Editing a nanobody against an eL8/eL30/eS12/Gadd45 domain protein

The target was a ribosomal protein eL8/eL30/eS12/Gadd45 domain-containing protein from the Terrabacteria group.

Target sequence: MNDWLKHLGLAHRAGKVVTGEDNIIYHIRAKKVELVIVASDASDNTKKKYFDKCAFYGIQCIEYGMIQDVSHAIGKANRVAVGITDTGFAKGLIAKILK

Starting nanobody, numbered sequentially along the chain: QVQLQESGGGLVQPGGSLRLSCAASGSISGINFMGWYRQVPGKERELVATIMLLGTTLFADSARGRFTISRGNAKNTVYLQMNNLKPEDTAVYYCWSLKFYPGRVETWGQGTQVTVSS

The predicted pose of the binder on its target:
């Protein structure tokens, strides 16, 4: 498992990851999410939705990883995106992604 | 469609300072990250510092405390202030930008040499 995916798993176990489209969008609108990661193999409609919402509400949004790997890291299936609600985990994930 | 132009590299003595500038032009709307990577010959490029769309900054451990990154008033220029330079900081420094949507675009500048030597 990739270093950033191990860190995503840690964030999930710490209760700092939100999943599910409605839940993620709720947290974007409420500004209760520090980072949204959209999987690179998500559809263009999915990417547009998250990037537009994040831009409107001032939320950092990135595209990285594959649906299968992201889902596996948090013990779920078919998760095209995740929201990170903790600043420390968000910065740690970005650091591992950008290396 | 993004172009990056670096400037400000050069030769300095250990303990010295340099300020690198990077001007972005073209289709710059929506850039998520701007920042700096560096490369020593024979090694992979490594992140030095980045500034995010909303101003959050991230630094490599080797740069933390010695370097600062800022964005100019027009948001299309990024500055890297490098203080207390060490011989280990000698590298080619590349301005870098990343835009994810619409369509992922990663852009690199031509690079500017920073040499720290007595």
């Amino acid at each position: 498992m990739n270093d950033w995916l191990k860190h995503l798993g840690l964030a999930h176990r710490a209760g700092k990851v939100v999943t599910g489209e409605d839940n993620i969008i709720y947290h974007i609108r409420a500004k209760k999410v520090e980072l949204v990661i959209v999987a690179s193999d998500a559809s263009d409609n999915t990417k547009k939705k998250y990037f537009d919402k994040c831009a409107f509400y001032g939320i950092q949004c990135i595209e990285y990883g594959m649906i299968q790997d992201v889902s596996h890291a948090i013990g779920k299936a078919n998760r095209v995106a995740v929201g990170i609600t903790d600043t420390g985990f968000a910065k740690g994930l970005i650091a591992k992604i950008l290396k | 469609q993004v172009q990056l132009q670096e400037s400000g590299g050069g030769l300095v003595q250990p303990g010295g300072s340099l300020r690198l500038s990077c001007a972005a032009s073209g289709s710059i709307s929506g850039i998520n990250f701007m920042g700096w990577y560096r490369q020593v010959p024979g090694k992979e490029r490594e992140l030095v510092a980045t500034i995010m769309l909303l101003g959050t900054t991230l630094f490599a451990d080797s740069a933390r405390g010695r370097f600062t990154i800022s964005r100019g008033n027009a948001k299309n220029t990024v500055y890297l202030q490098m203080n207390n330079l060490k011989p280990e900081d000698t590298a080619v420094y590349y301005c870098w930008s990343l835009k994810f949507y619409p369509g992922r675009v990663e852009t690199w500048g031509q690079g500017t040499q920073v040499t720290v030597s007595s």

Every structure and binding outcome here was computed, and none was measured.

The first mutant, F100→I/R104→Q, was predicted to weaken binding severely. In the nanobody's CDR3, F100 had rested against target residues F51, I62 and E63, while R104 had no consistent partner. The mutant could not be placed reliably on the target. Losing the ring seemed the likelier cause, but the two edits were not separated.

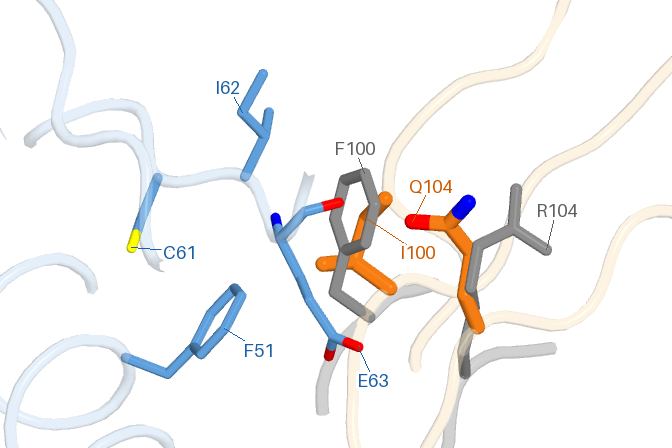
F100→I/R104→Q near target F51, C61, I62 and E63, with old side chains gray, new ones orange and target residues blue. Here and below, any dashes link polar atoms that lie close in one sampled model; only those that persist from model to model count as bonds in the text.

With P102→L, also in CDR3, predicted affinity fell sharply. The proline had made no lasting contact. Leucine reached the target's D44, but the nanobody's M52 lost touch with target Q60. Proline restricts the backbone, so it may have been holding the loop in a useful shape.

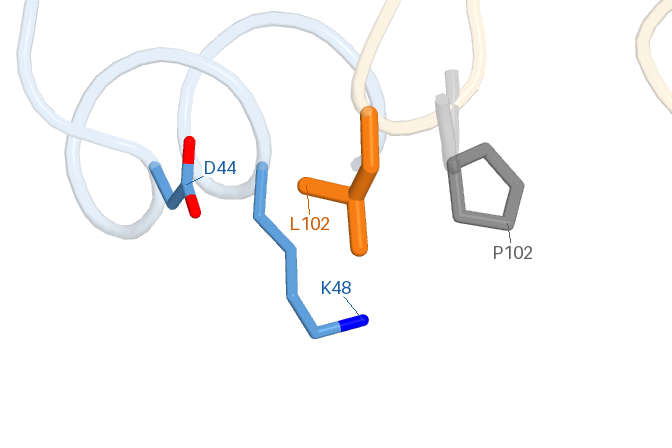
P102→L beside target D44 and K48.

L58→V in CDR2 was expected to help. Valine touched the same target helix residues as leucine had: K91, I94 and A95. Elsewhere, the nanobody's framework L47 gained contact with target K99, and its T57 gave up a backbone hydrogen bond to K91. The shorter side chain perhaps let the nanobody settle differently against this helix. This mutant became the baseline.

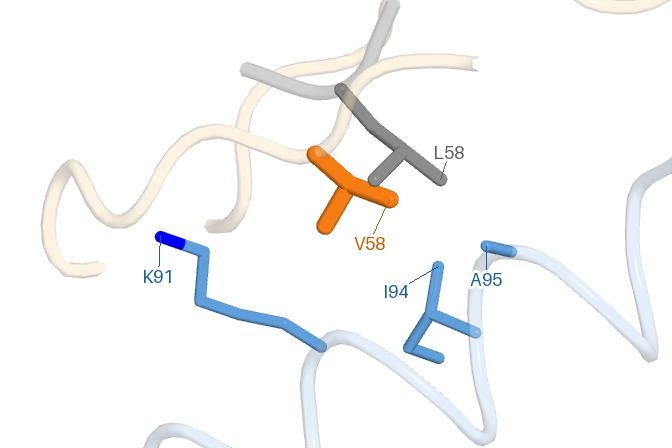
L58→V against target K91, I94 and A95.

Repeated on the new baseline, P102→L again had a strongly negative predicted effect. Leucine now touched both D44 and K48 on the target, while the neighbouring Y101 lost its contact with target K47. Added contacts had twice failed to make up for the proline, which supported a structural role for it.

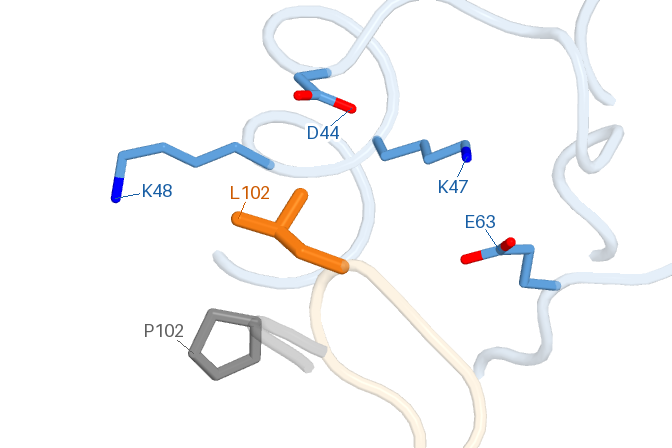
P102→L with target D44, K47, K48 and E63.

L98→I/Y101→P was far less likely to bind, by the model. The nanobody's L98 had only grazed the target's own L98, and isoleucine lost even that. Y101 had hydrogen-bonded to target D44 and lain against K47, K48 and F51, of which proline kept only F51. The nanobody's F100 also came away from target I62, and its T56 from K91. Removing the tyrosine was the more plausible culprit, though it was not tested alone.

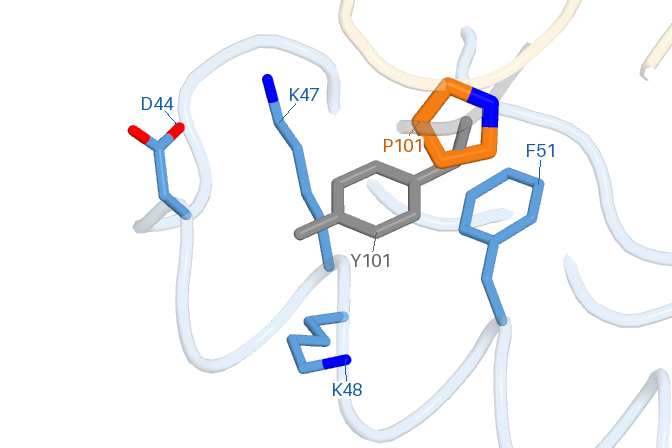
Y101→P facing target D44, K47, K48 and F51.

L53→R in CDR2 left predicted affinity about where it was. Leucine had leaned on target Q60 and hydrogen-bonded to it through its backbone, whereas arginine only brushed A55 and Q60. Those leucine contacts were apparently dispensable, and the baseline stayed unchanged.

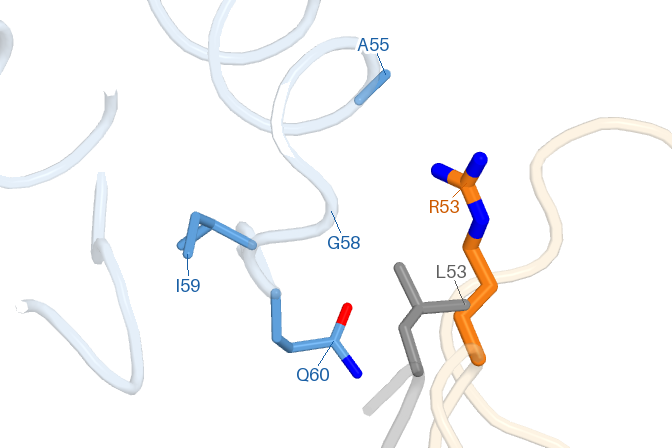
L53→R near target A55, G58, I59 and Q60.

F33→M/Y101→I was expected to hurt badly. In CDR1, F33 had covered target Q60 and a hydrophobic patch formed by I62, I94 and L98. Methionine made only glancing contacts, and isoleucine at 101 kept none of the tyrosine's. The nanobody's N32 gained a hydrogen bond to Q60, evidently a poor return for two aromatic rings.

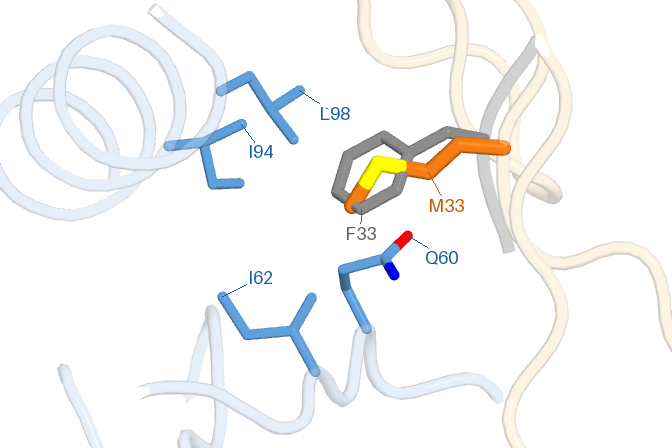
F33→M over target Q60, I62, I94 and L98.

Predicted affinity fell with L53→N/F100→H. Asparagine lost leucine's backbone hydrogen bond and scarcely reached target Q60. Histidine kept the phenylalanine's contacts with F51, I62 and E63 and added a hydrogen bond to the E63 backbone. Since position 53 had tolerated arginine, a polar ring on a largely hydrophobic surface was a reasonable suspect, but asparagine could have contributed.

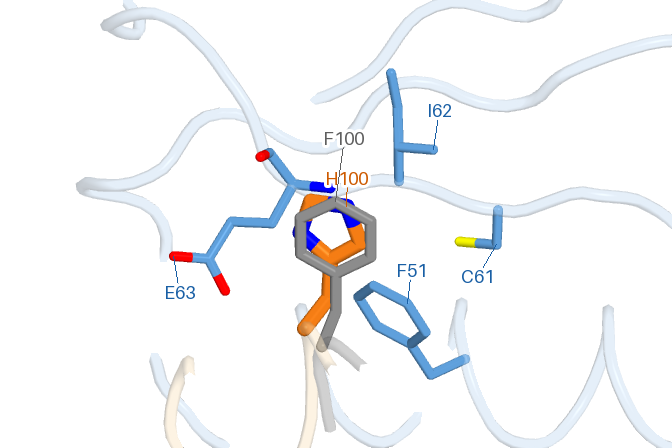
F100→H beside target F51, C61, I62 and E63.

L53→R/L54→F was predicted to strengthen binding greatly. Arginine again only skimmed target A55 and Q60. At CDR2 position 54, leucine had touched just G58, but phenylalanine spread across A55, G58, I59 and Q60 and made a backbone hydrogen bond to Q60. The nanobody's T56 gained a hydrogen bond to Q60 too. Because L53→R alone had been neutral, the gain probably came from the ring lying across this helix end and loop, with or without help from arginine. Both edits joined V58 in the baseline.

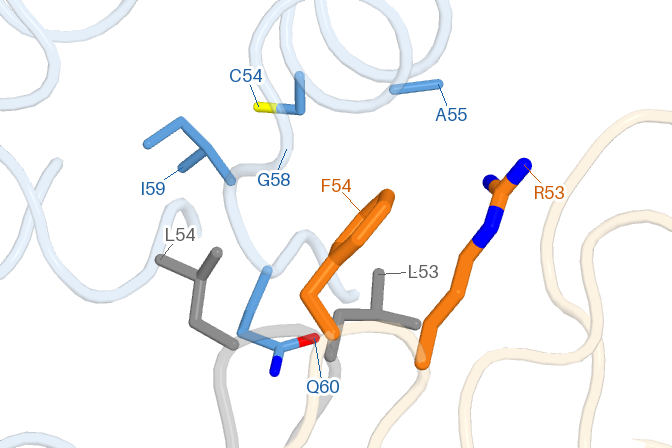
L53→R/L54→F by target C54, A55, G58, I59 and Q60.

For F100→H/Y101→N, the predicted effect was large and negative. The nanobody shifted, taking histidine away from target F51 and I62 to S40, Y64, G65 and M66. Asparagine held none of Y101's contacts with K47, K48 and F51. The nanobody's N32 traded its hydrogen bond to the C61 backbone for one to the E63 backbone, and its F33 left I62. Two more polar residues seemed unable to hold CDR3 in its original place.

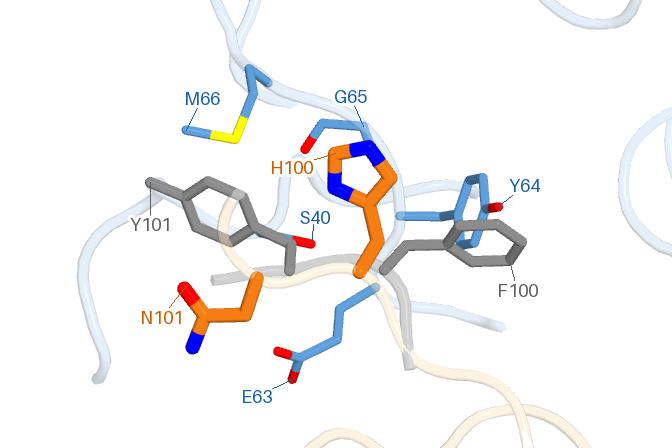
F100→H/Y101→N with target S40, E63, Y64, G65 and M66, the old binder overlaid on the new pose.

F33→Y alone made predicted affinity plunge. Phenylalanine had sat on target I62, I94 and L98, but with tyrosine the model found no dependable arrangement. The only addition was a hydroxyl, which may have lacked either room or a hydrogen-bonding partner in that greasy patch.

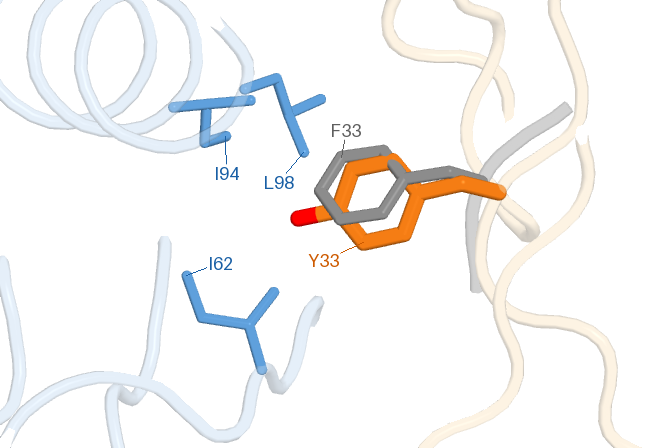
F33→Y at target I62, I94 and L98.

F100→K/Y101→Q was also expected to hurt heavily, and it yielded no trustworthy complex. The two rings had together covered target K47, K48, F51, I62 and E63. Lysine could in principle have paired with E63, but flexible polar chains were probably poor substitutes for the flat surfaces that had met F51.

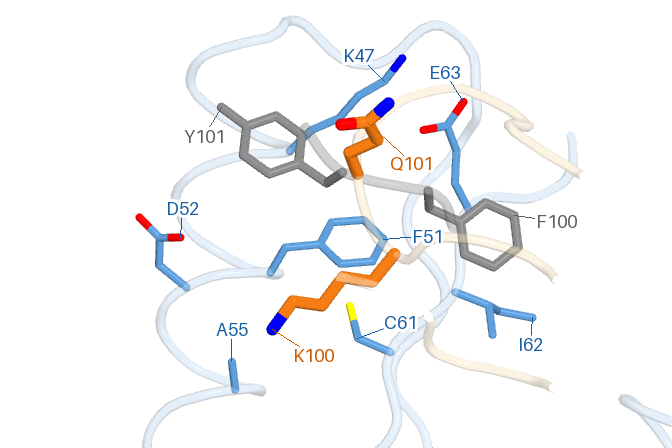
F100→K/Y101→Q overlaid on the earlier pose, with target K47, F51, I62 and E63.

The model rated F33→W/T56→S much less likely to bind. Tryptophan still reached target I62, I94 and L98, but the pose moved. Serine lost threonine's hydrogen bond to Q60 and its contacts with Q60 and K91. The backbone hydrogen bonds from the nanobody's L47 to K99 and from its F54 to Q60 went as well. An oversized ring could have displaced the nanobody, although the loss of threonine's methyl group might also have mattered.

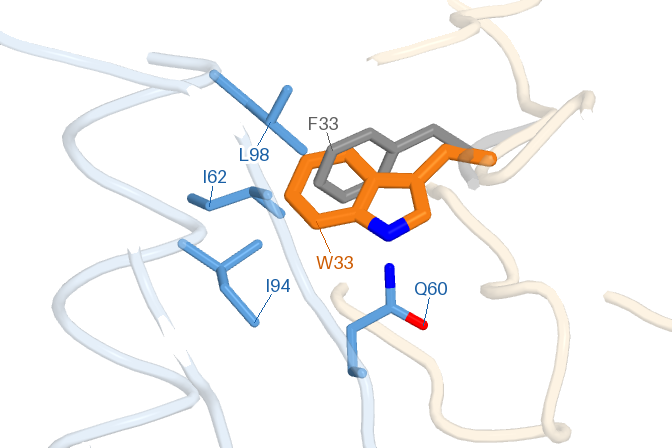
F33→W against target Q60, I62, I94 and L98.

F100→Y was predicted to weaken binding markedly. Tyrosine abandoned target F51, I62 and E63 for Y64, G65 and M66, with a backbone hydrogen bond to S40. The nanobody's L47 also lost its hold on target L98 and K99. As at position 33, the original site seemed unable to accommodate an extra hydroxyl.

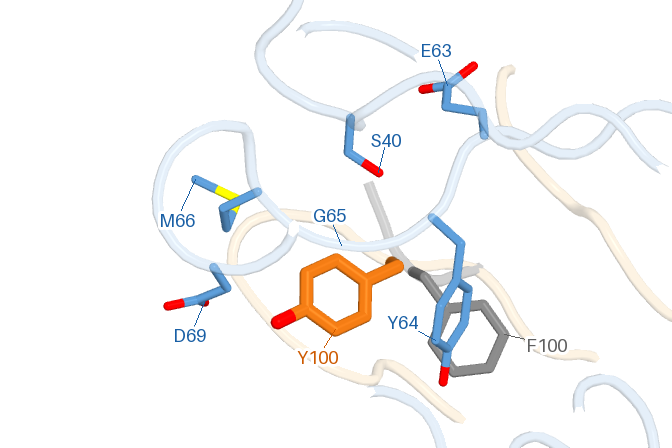
F100→Y with target S40, E63, Y64, G65 and M66, the old binder overlaid on the new pose.

F100→L made little difference to predicted binding. Leucine stayed on target F51 and I62 and gave up only E63, suggesting that a well-fitting hydrophobic side chain mattered more here than aromaticity. The earlier failure with isoleucine might therefore have reflected its branching near the backbone, or the accompanying R104→Q. The baseline kept F100.

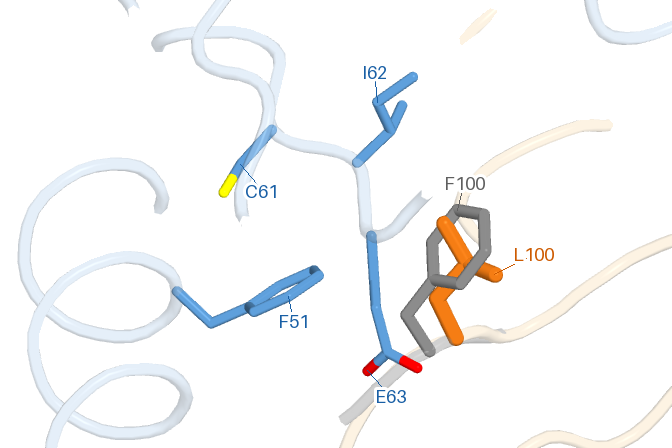
F100→L beside target F51, C61, I62 and E63.

Predicted affinity dropped steeply with F33→V/F54→L. Valine lost target I62 and I94 and only just reached L98. Leucine at 54 kept G58, I59 and Q60 but lost A55 and the backbone hydrogen bond to Q60. The nanobody's N32 and L47 also lost their hydrogen bonds to C61 and K99. Both edits shrank a side chain at the interface, and their shares of the damage could not be told apart.

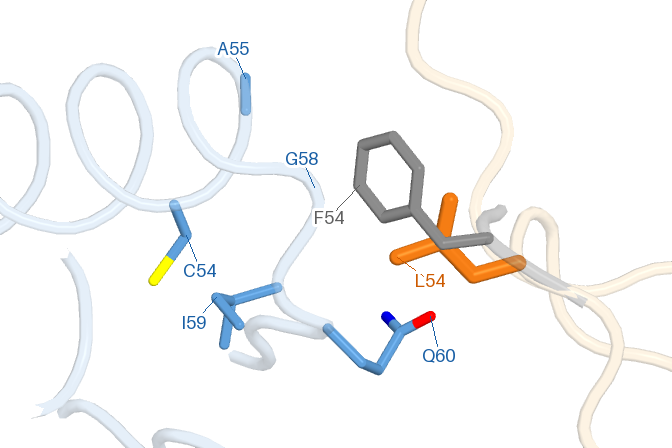
F54→L near target C54, A55, G58, I59 and Q60.

Y101→D had a large negative effect in the prediction. Despite the nearby target lysines K47 and K48, aspartate formed no stable contact, and the nanobody's F54 lost A55 and its hydrogen bond to Q60. Tyrosine had probably been using the lysines' hydrocarbon stems, together with F51, as a surface for its ring, which a short acid could not do.

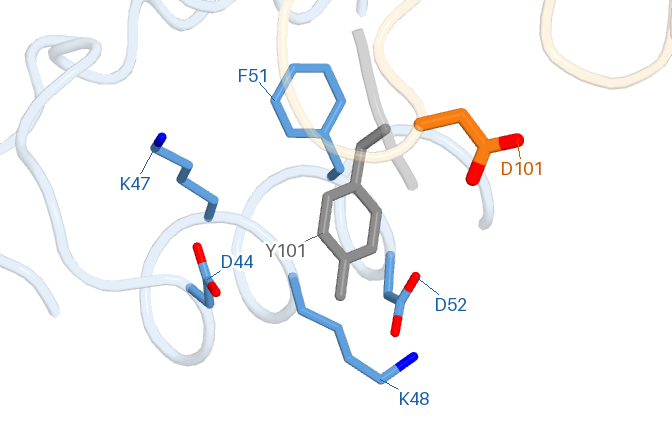
Y101→D among target D44, K47, K48, F51 and D52.

F33→L/F100→H was expected to hurt considerably. Histidine kept target F51, I62 and E63 and again hydrogen-bonded to the E63 backbone. Leucine at 33 held only target L98, leaving I62 and I94 uncovered by that position. This fitted a need for the full phenylalanine ring, though histidine may have added to the loss.

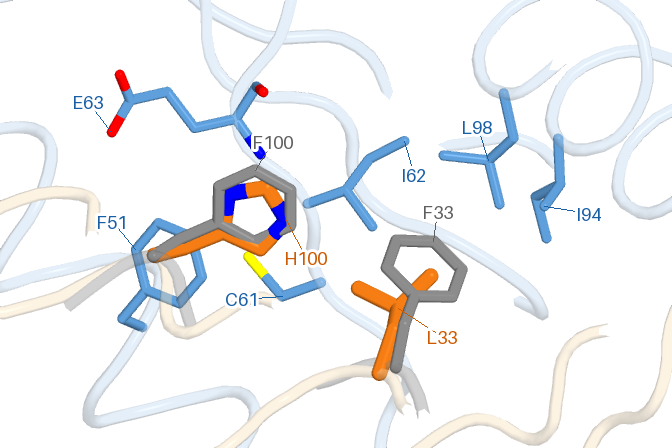
F33→L/F100→H with target F51, C61, I62, E63, I94 and L98.

M52→S/W96→L was far less likely to bind, by the model, and produced no credible pose. M52 in CDR2 had contacted target Q60 and I94, and W96 in CDR3 had lain against target L98. Shrinking both presumably stripped too much cover from the hydrophobic patch, but neither edit was tried alone.

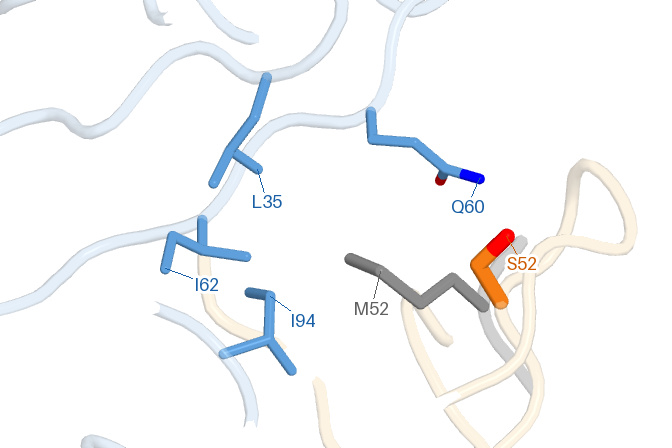
M52→S overlaid on the earlier pose, with target L35, Q60, I62 and I94.

The best design overall carried L53→R/L54→F/L58→V. It was predicted to bind far better than the starting nanobody, and its interface was modelled with confidence.

Final sequence: QVQLQESGGGLVQPGGSLRLSCAASGSISGINFMGWYRQVPGKERELVATIMRFGTTVFADSARGRFTISRGNAKNTVYLQMNNLKPEDTAVYYCWSLKFYPGRVETWGQGTQVTVSS

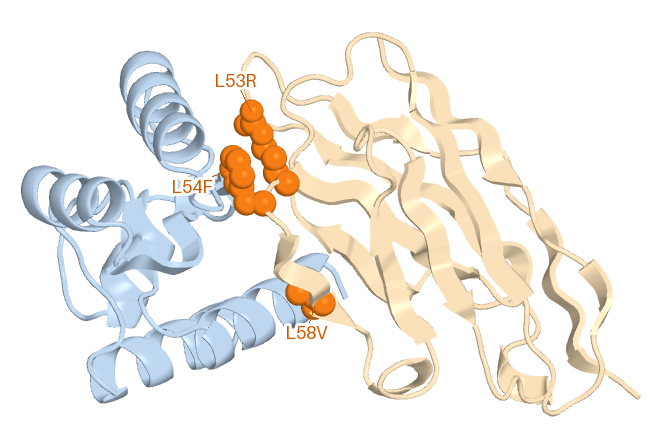
The whole final complex, with the target pale blue, the nanobody pale orange and side chains that differ from the start as orange spheres.

Taken together, the predictions favored closely fitted hydrophobic cover on this target. Its I62, I94 and L98 patch was best served by phenylalanine at nanobody position 33, surrounded by L47, T50, M52 and W96. Target F51 and I62 accepted phenylalanine or leucine at 100, while K47, K48 and F51 suited tyrosine at 101, with proline kept at 102. In CDR2, the predictions favored phenylalanine at 54 across target A55 and G58 to Q60, and the compact valine at 58 against K91, I94 and A95. Position 53 tolerated leucine or arginine. Hydrogen bonds from the nanobody's N32, Y37, L47, F54 and T56 to target C61, L98, K99 and Q60 completed the modelled interface.

The predictions argued against tyrosine at 33 or 100, aspartate at 101 and leucine at 102. On the weaker evidence of paired edits, they also disfavored changing the size of residue 33, putting polar residues at 100, removing the ring at 101, and shrinking M52 and W96 together. Extra contacts were no guarantee of better predicted binding, especially when the hydrophobic anchors slipped.